# Mutating a minibinder against a lasso peptide biosynthesis B2 protein

A tryptophan follows a glycine and a proline in a loop of the bacterial lasso peptide biosynthesis B2 protein, the target of this study. The site formed by this loop and the neighbouring helices mixes hydrophobic side chains with lysines and arginines. All structures and binding effects described here came from computation, not from measurement.

Target sequence: MDNAMDAPTTPLPMTTKLRIAARVWLSFLRVVLRDPREPLPQFVARLGRVAPQRTERIAPIRLKGAVLRILRLGPWRPTCLANALVLYRLLHEQGDPAELVIGLPLAARDHQAHAWVELDGQDLGPFPGRQHSALARFS

Starting 63-residue binder: QEEPYSREFIASLIIFMMLASTIFFVYFGSDDGDPEEGSEEEDRAYRRFFAAALRLFLAAARQ

Here is the predicted structure of the unmutated complex.
């Protein structure tokens, strides 16, 4: 049966959505209140050192969507790095061993570094790195 | 006396905007996990919701 696009997604319970929102904002606070003198690799390692929770696992693509929808303040969005770090933390909280990836544009027109999350070789964004080559990976 | 943007006002604004985005996600946001680029309609709905919420906040703050 090739009806993957037609497969129903079960709506998340409202309590689950509230829990995700709380996790997103708490993780965002960890990111914005970090010691700026701490090198990024050490911060990423520390952010991923969380005991996996025994709660229901949420599909990573749904967590990506939630981060994108929650982390906005009207017209303003946090940086791609902040969004990636939040998603990275949420995935680790549920036992998914995500990596933070830093990359440069394939075209190399300028030096705009970009950050995203990968899990099992899949680019989860939240802002995808389709047009970028990985420079460094952290976990 | 004239009041510049105080720390309490800025903090209240940030908390209110966080609450507004959370409320939109819980009640109106898609939760099927599609990539962000797939929903112009949802993005417009969010922008309208947020603008209305911000107007209410600012009206309340003028007292």
């Amino acid at each position: 049966m090739d009806n993957a696009m037609d497969a129903p997604t079960t709506p998340l319970p409202m309590t689950t959505k509230l829990r995700i929102a709380a996790r997103v904002w708490l993780s965002f606070l960890r990111v914005v209140l970090r010691d700026p003198r701490e090198p990024l690799p050490q911060f990423v390692a520390r952010l991923g050192r969380v005991a996996p929770q025994r709660t229901e696992r949420i599909a990573p693509i749904r967590l990506k969507g939630a981060v994108l929808r929650i982390l906005r303040l009207g017209p303003w969005r946090p940086t791609c790095l902040a969004n990636a770090l939040v998603l990275y933390r949420l995935l680790h909280e549920q036992g998914d061993p995500a990596e933070l990836v830093i990359g440069l544009p394939l075209a190399a027109r300028d030096h705009q570094a970009h950050a995203w999350v990968e899990l099992d070789g899949q680019d989860l964004g939240p802002f995808p790195g389709r047009q970028h080559s990985a420079l460094a990976r952290f976990s | 006396q004239e009041e510049p943007y105080s720390r309490e006002f800025i903090a209240s604004l940030i908390i209110f905007m966080m609450l507004a985005s959370t409320i939109f996600f819980v009640y109106f946001g898609s939760d099927d996990g599609d990539p962000e680029e797939g929903s112009e309609e949802e993005d417009r709905a969010y922008r309208r919701f947020f603008a209305a919420a911000l107007r209410l906040f600012l009206a309340a703050a003028r007292q």

Each round mutated the baseline, meaning the best design up to that point. Mutated positions always belong to the binder, and the residues they contact belong to the target.

## Phenylalanine 25 to tyrosine and glycine 33 to glutamate

Phe25, in the binder's first helix, packed against the target's Lys17, Ala66, Arg69 and Ile70, and its backbone hydrogen-bonded to Lys17. Gly33, in a loop, grazed Ile61 and Arg62. The tyrosine and glutamate variant kept its predicted affinity, and the baseline stood. Tyr25 reproduced the ring's contacts while Glu33 only brushed Arg69, so the added polar groups apparently found little to do.

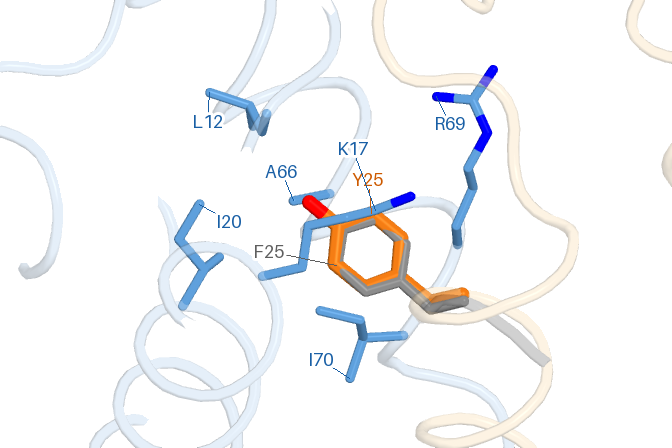
Phenylalanine 25 to tyrosine near target Lys17, Ala66, Arg69 and Ile70, with the old side chain gray, the new one orange and target residues blue. Each close-up shows one of several predicted models, with close polar atoms joined by dashes; a bond that most other predictions lack is treated as absent in the text.

## Serine 21 to asparagine and serine 39 to aspartate

Ser21, in the first helix, hydrogen-bonded to the backbone of target Arg72, whereas Ser39, in a loop, had no lasting contact. The computed call on the pair was better, and it became the baseline.

Asn21 bonded to the backbones of both Ile70 and Arg72 and packed against Ile70. The pose shifted, bringing the binder's Leu13, Ile14 and Met17 onto target Trp76. An amide can bridge backbone groups beyond a serine's reach, which offered a plausible explanation. Asp39 made no steady contact, but the two mutations were never separated.

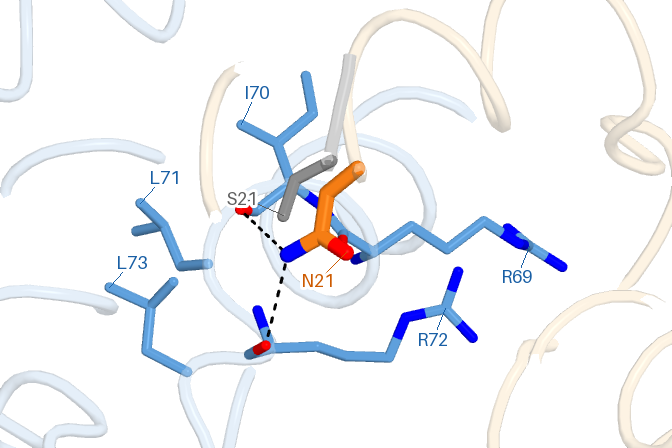
Serine 21 to asparagine beside target Ile70 and Arg72.

## Methionine 17 to valine and asparagine 21 to proline

The binder's Met17, in the first helix, lay against Leu73 and Trp76, and Asn21 held its two backbone bonds. Carrying valine and proline, the binder was severely impaired in predicted binding. Val17 reached only Leu73, Pro21 retained only the packing on Ile70, and binder Leu13 and Ile14 left Trp76. Proline cannot donate hydrogen bonds and strains helices, though the shorter valine may have shared responsibility.

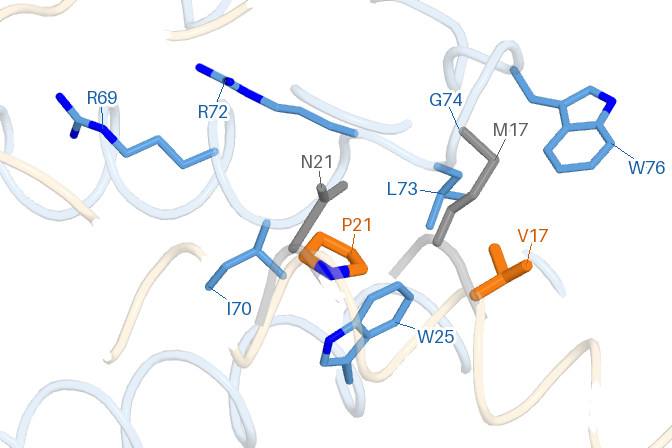
Methionine 17 to valine and asparagine 21 to proline near target Ile70, Arg72, Leu73 and Trp76.

## Tyrosine 27 to asparagine

Tyr27, at the end of the first helix, rested on target Met14. Introduced into the baseline, asparagine produced no net change in modelled binding. It scarcely reached Met14, suggesting that the ring's contact had contributed little.

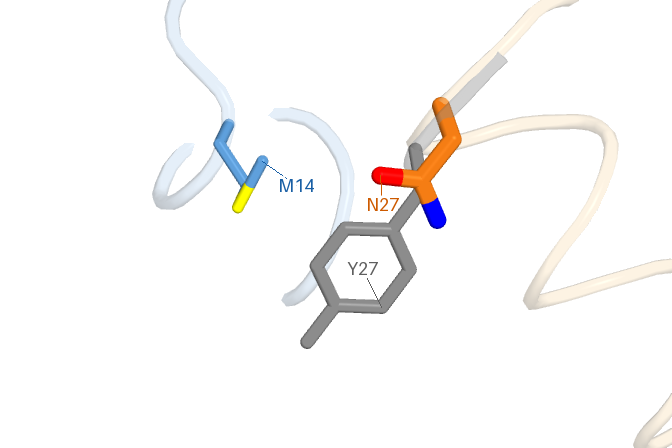
Tyrosine 27 to asparagine beside target Met14.

## Phenylalanine 25 to isoleucine

Phe25 now sat among the target's Lys17, Ile20, Ala66 and Ile70. Versus the baseline, the isoleucine variant was predicted to bind worse. Ile25 touched only Arg69 and Ile70, and the backbone bonds from binder positions 25 and 29 to Lys17 disappeared. A short, branched side chain probably could not span the pocket as a flat ring did.

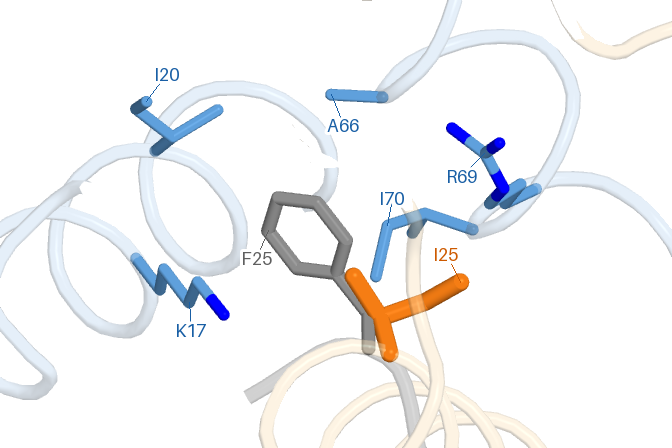
Phenylalanine 25 to isoleucine among target Lys17, Ile20, Ala66, Arg69 and Ile70.

## Leucine 13 to tyrosine

Leu13, in the first helix, packed on target Trp76. For the tyrosine variant, predicted binding improved, and the mutation was carried forward.

Tyr13 kept Trp76, added packing on Leu73 and hydrogen-bonded to the Leu73 backbone. The binder's Tyr5 and Phe9 replaced its Ile14 and Met17 against Trp76, and Ile14 gained target Phe28. A ring tipped with a hydroxyl seemed well suited to a loop offering both hydrophobic surface and free backbone groups.

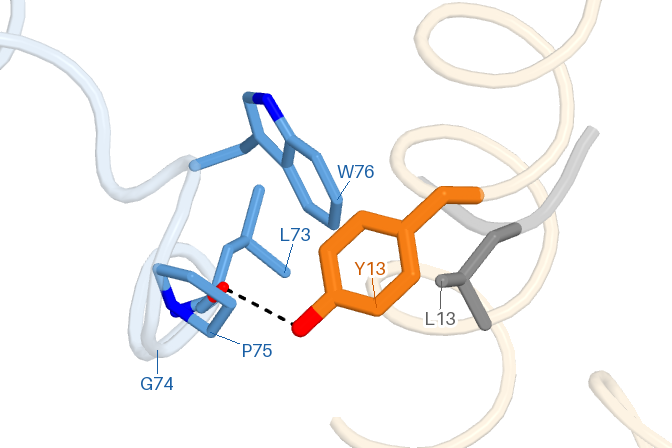
Leucine 13 to tyrosine beside target Leu73 and Trp76.

## Tyrosine 46 to arginine

Tyr46, in the second helix, packed on target Arg72 and bonded to its backbone. The arginine variant retained its computed affinity and was not adopted. Arg46 still packed there, but lost the bond and brought two positive charges together. The contacts did not explain why this was tolerated.

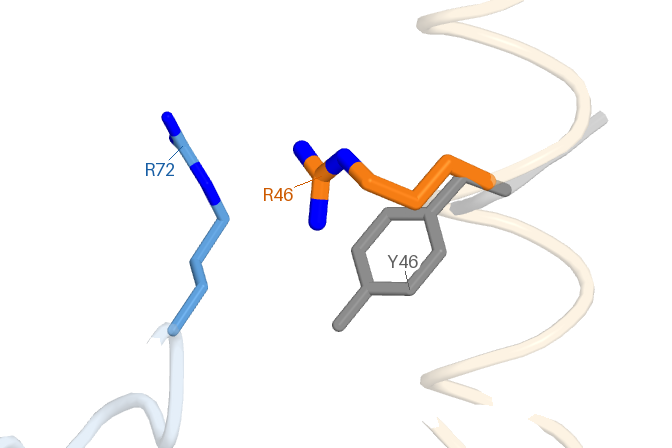
Tyrosine 46 to arginine beside target Arg72.

## Asparagine 21 to proline and phenylalanine 25 to tryptophan

In this baseline, Asn21 bonded to the backbones of Arg69, Ile70 and Arg72, while Phe25 contacted Lys17, Ala66, Arg69 and Ile70. The computed call on proline with tryptophan was worse. The new tryptophan kept the ring's partners and added Ile20. Pro21 packed on Ile70 and Leu73 without hydrogen bonds, and binder Tyr5, Phe9 and Ile10 left Trp76. The missing amide was a likely cause, although this pair alone could not establish it.

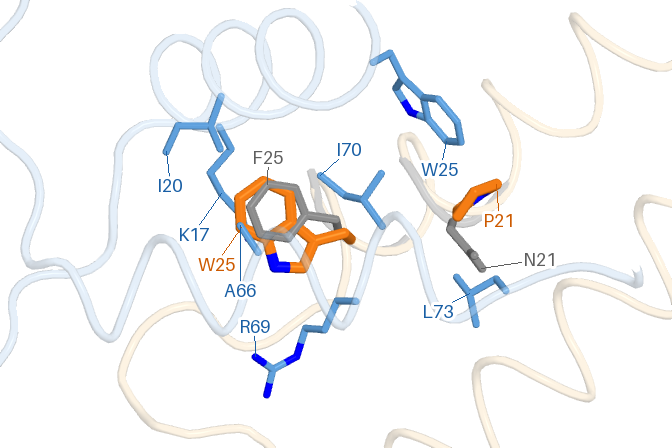
Asparagine 21 to proline and phenylalanine 25 to tryptophan near target Lys17, Ile20, Arg69, Ile70 and Leu73.

## Isoleucine 14 to phenylalanine

The binder's Ile14, in the first helix, fitted against target Phe28 and Leu73. With phenylalanine there, predicted binding was greatly impaired. Phe14 touched only Leu73, binder Tyr13 lost its hydrogen bond, and Tyr5 and Phe9 came away from Trp76. The ring was probably too bulky for this space and displaced its neighbours.

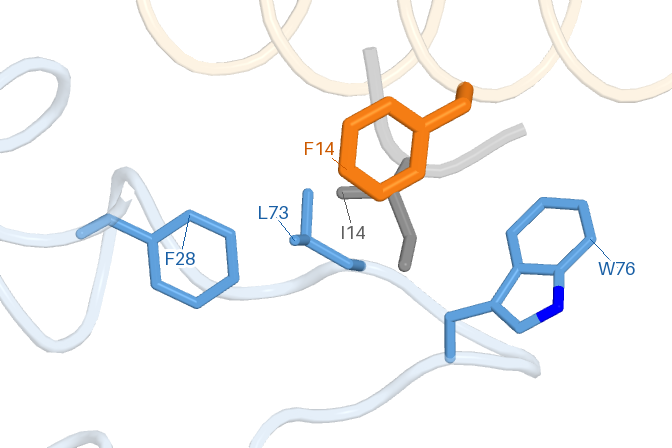
Isoleucine 14 to phenylalanine near target Phe28, Leu73 and Trp76.

## Asparagine 21 to valine

Asn21 packed on Ile70 and tied the first helix to the target backbone at Arg69, Ile70 and Arg72. Valine in its place produced a large loss in modelled binding. Val21 packed on target Trp25 and Ile70 but formed no hydrogen bonds, the pose moved, and binder Tyr5, Phe9 and Ile10 lost Trp76. This single mutation suggested that hydrophobic packing could not replace the amide's bonds, in keeping with both proline variants.

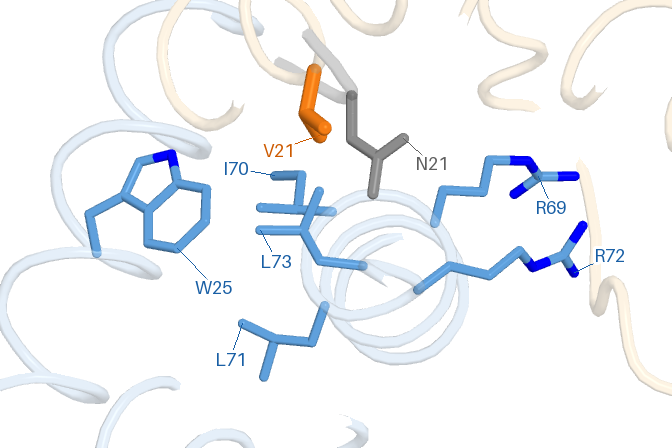
Asparagine 21 to valine near target Trp25, Arg69, Ile70 and Arg72.

## Phenylalanine 24 to glycine and phenylalanine 25 to glutamine

Phe24, in the first helix, only skimmed target Arg72, while Phe25 occupied the pocket between Lys17 and Ile70. Versus the baseline, the glycine and glutamine variant was expected to bind far worse. No reliable pose emerged, so its contacts could not be read. Glycine may have loosened the helix, and glutamine may have filled the pocket poorly.

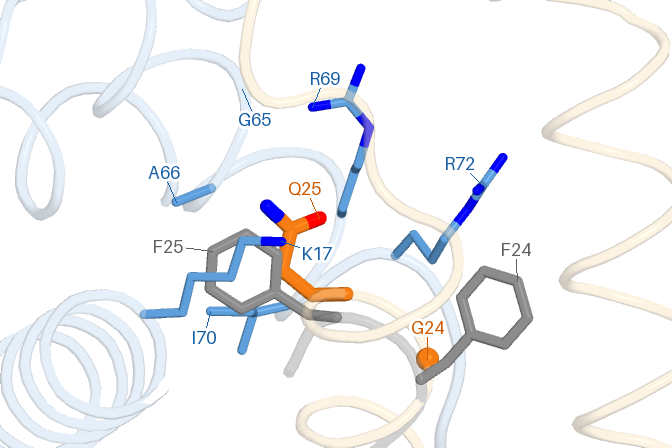
Phenylalanine 24 to glycine and phenylalanine 25 to glutamine near target Lys17, Ala66, Ile70 and Arg72.

## Phenylalanine 25 to tryptophan

Phe25, with its contacts to Lys17, Ala66, Arg69 and Ile70, was next mutated on its own. For the tryptophan variant, computed binding improved, and it became the baseline.

The binder's Trp25 exchanged Ile70 for Ile20 and kept the other contacts. In the following loop, binder Ser30 gained a hydrogen bond to Arg69 and Asp31 packed on Pro11. The broader ring probably filled the pocket more fully. The result also pointed to proline as the liability in the earlier pairing with tryptophan.

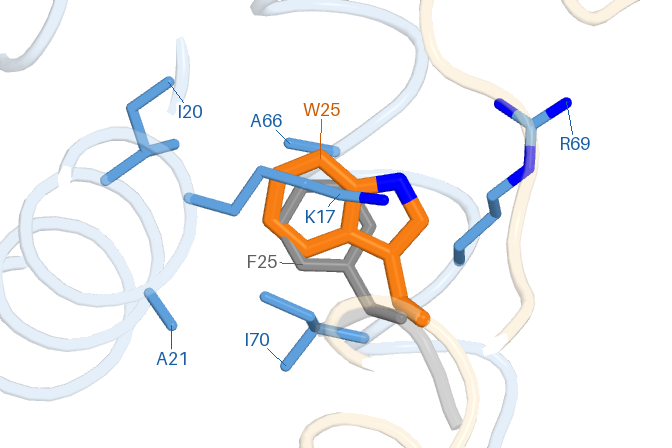
Phenylalanine 25 to tryptophan among target Lys17, Ile20, Ala66, Arg69 and Ile70.

## Isoleucine 10 to arginine and tyrosine 27 to phenylalanine

Ile10, early in the first helix, touched target Trp76, and Tyr27 touched Met14. The arginine and phenylalanine variant held its predicted affinity, leaving the baseline in place. Both contacts survived, and the Tyr27 hydroxyl appeared dispensable, as the whole ring had earlier.

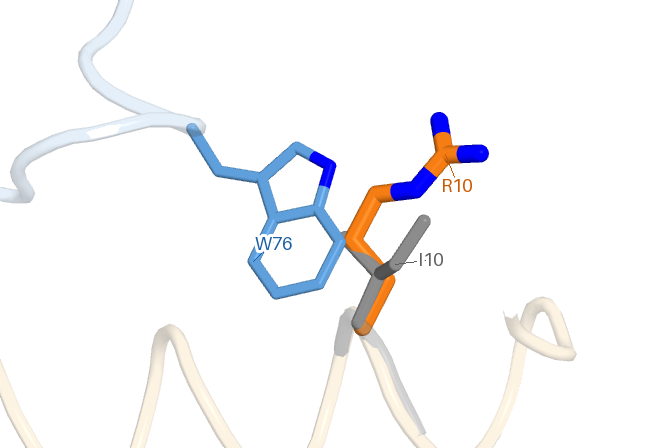
Isoleucine 10 to arginine beside target Trp76.

## Isoleucine 10 to arginine

Ile10, packed on Trp76, was then changed to arginine alone. The computed call was no difference. Arg10 still lay against the tryptophan, presumably because its long side chain could stand in for isoleucine's hydrophobic surface.

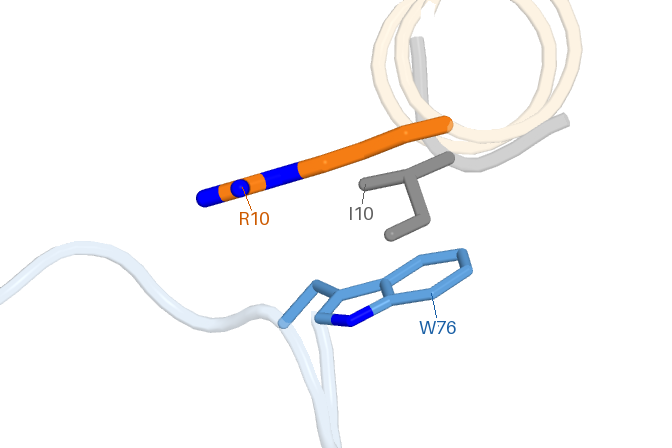
Isoleucine 10 to arginine, as a single mutation, next to target Trp76.

## Tyrosine 5 to phenylalanine

Tyr5, in the loop before the first helix, also packed on target Trp76. Carrying phenylalanine, the binder was essentially unchanged in predicted binding. The contact persisted, implying that it did not depend on the hydroxyl.

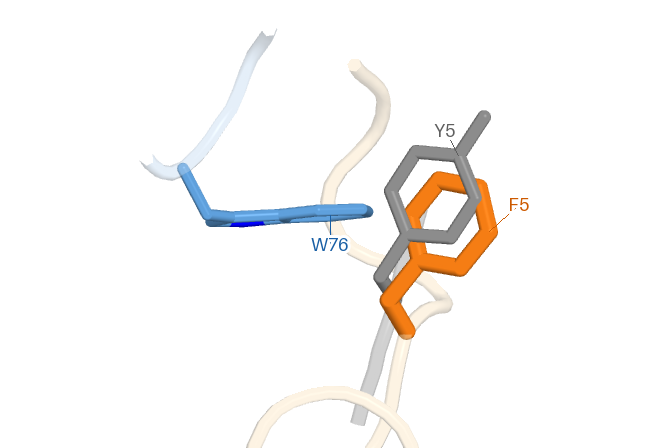
Tyrosine 5 to phenylalanine beside target Trp76.

## Glutamate 42 to arginine

Glu42, in the second helix, formed a salt bridge with target Arg69. Introduced into the baseline, arginine produced no net change in computed binding. Arg42 had no stable partner, but Arg69 gained backbone bonds from binder Ser30 and Gly33 and packing from Pro35, which may have compensated.

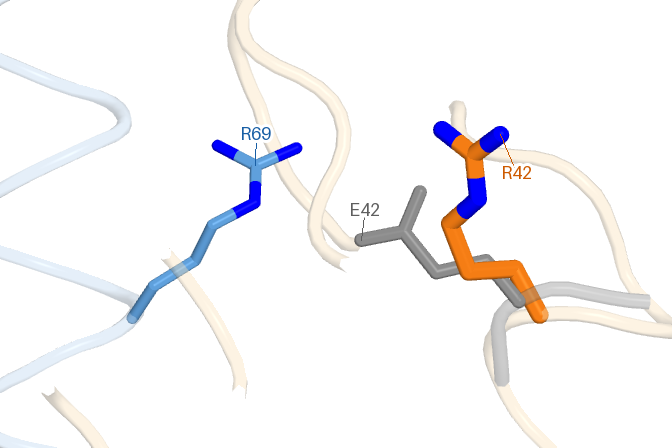
Glutamate 42 to arginine near target Arg69.

## Aspartate 32 to glutamine

Asp32, in the loop between the binder's helices, lightly touched Thr9 and Arg62. The glutamine variant was predicted to bind about as well as the baseline. Gln32 bonded to the Thr9 backbone, while binder Asp31 lost its salt bridge with Lys17. The loop seemed to trade one set of polar contacts for another.

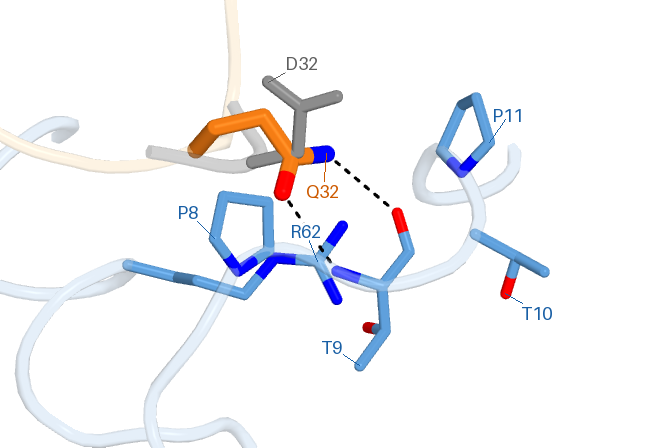
Aspartate 32 to glutamine near target Thr9 and Arg62.

## Methionine 17 to arginine and valine 26 to leucine

The binder's Met17 by now only grazed Leu73. Val26, in the same helix, packed on target Met14, Lys17 and Leu18, with a backbone bond to Lys17. For the arginine and leucine variant, modelled binding deteriorated.

Leu26 kept valine's contacts. Arg17 packed on Leu73 and bonded to the Arg72 backbone, but binder Tyr13 lost its hold on Leu73 and Ile14 left Phe28. Arginine may have crowded out the tyrosine, although neither mutation was tested alone.

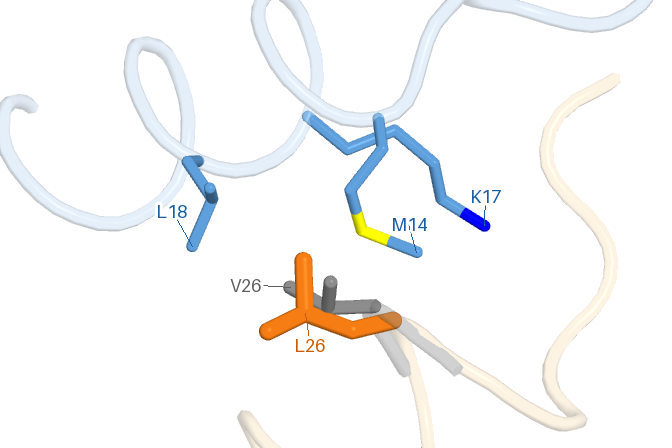
Valine 26 to leucine among target Met14, Lys17 and Leu18.

## Glutamate 42 to leucine

Glu42, the salt-bridge partner of target Arg69, was changed to leucine. This variant kept its predicted affinity and was not adopted. Leu42 made no lasting contact, and the binder's loop again took up Arg69, through Asp32, Gly33 and Pro35. As with arginine at this position, the bridge appeared replaceable.

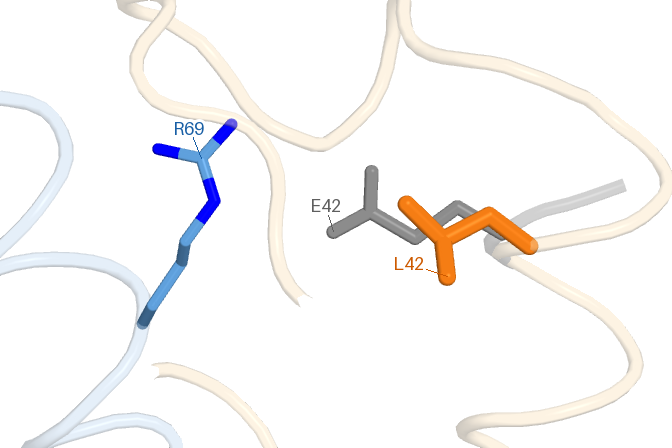
Glutamate 42 to leucine near target Arg69.

## What the target asked of a binder

The best design carried four mutations: leucine 13 to tyrosine, serine 21 to asparagine, phenylalanine 25 to tryptophan and serine 39 to aspartate. It was predicted to bind far better than the starting design, with a confidently modelled interface.

Final sequence: QEEPYSREFIASYIIFMMLANTIFWVYFGSDDGDPEEGDEEEDRAYRRFFAAALRLFLAAARQ

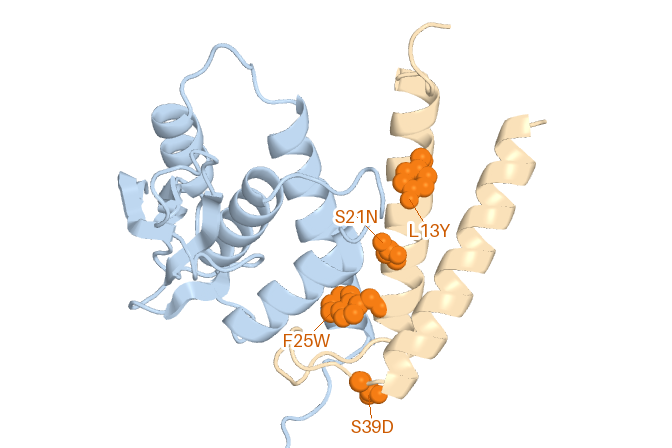
The final complex, with the target pale blue, the binder pale orange and the side chains that differ from the start as orange spheres.

The predictions favored an interface carried by the binder's first helix. Position 21 did best with asparagine, bonding to the target backbone at Ile70 and Arg72. Position 25 called for an aromatic ring, preferably tryptophan, among target Lys17, Ile20, Ala66 and Arg69. Position 13 favored tyrosine, which gripped Leu73 and joined binder positions 5, 9 and 10 around Trp76. Position 14 suited the compact isoleucine against Phe28 and Leu73.

Binder positions 5, 10, 27, 32, 42 and 46 tolerated the substitutions tried, even where a salt bridge or hydrogen bond was lost. The predictions argued against valine or proline at 21, a non-aromatic residue at 25 and a bulky ring at 14. More tentatively, they discouraged replacing the binder's Met17, which was only ever mutated alongside another position.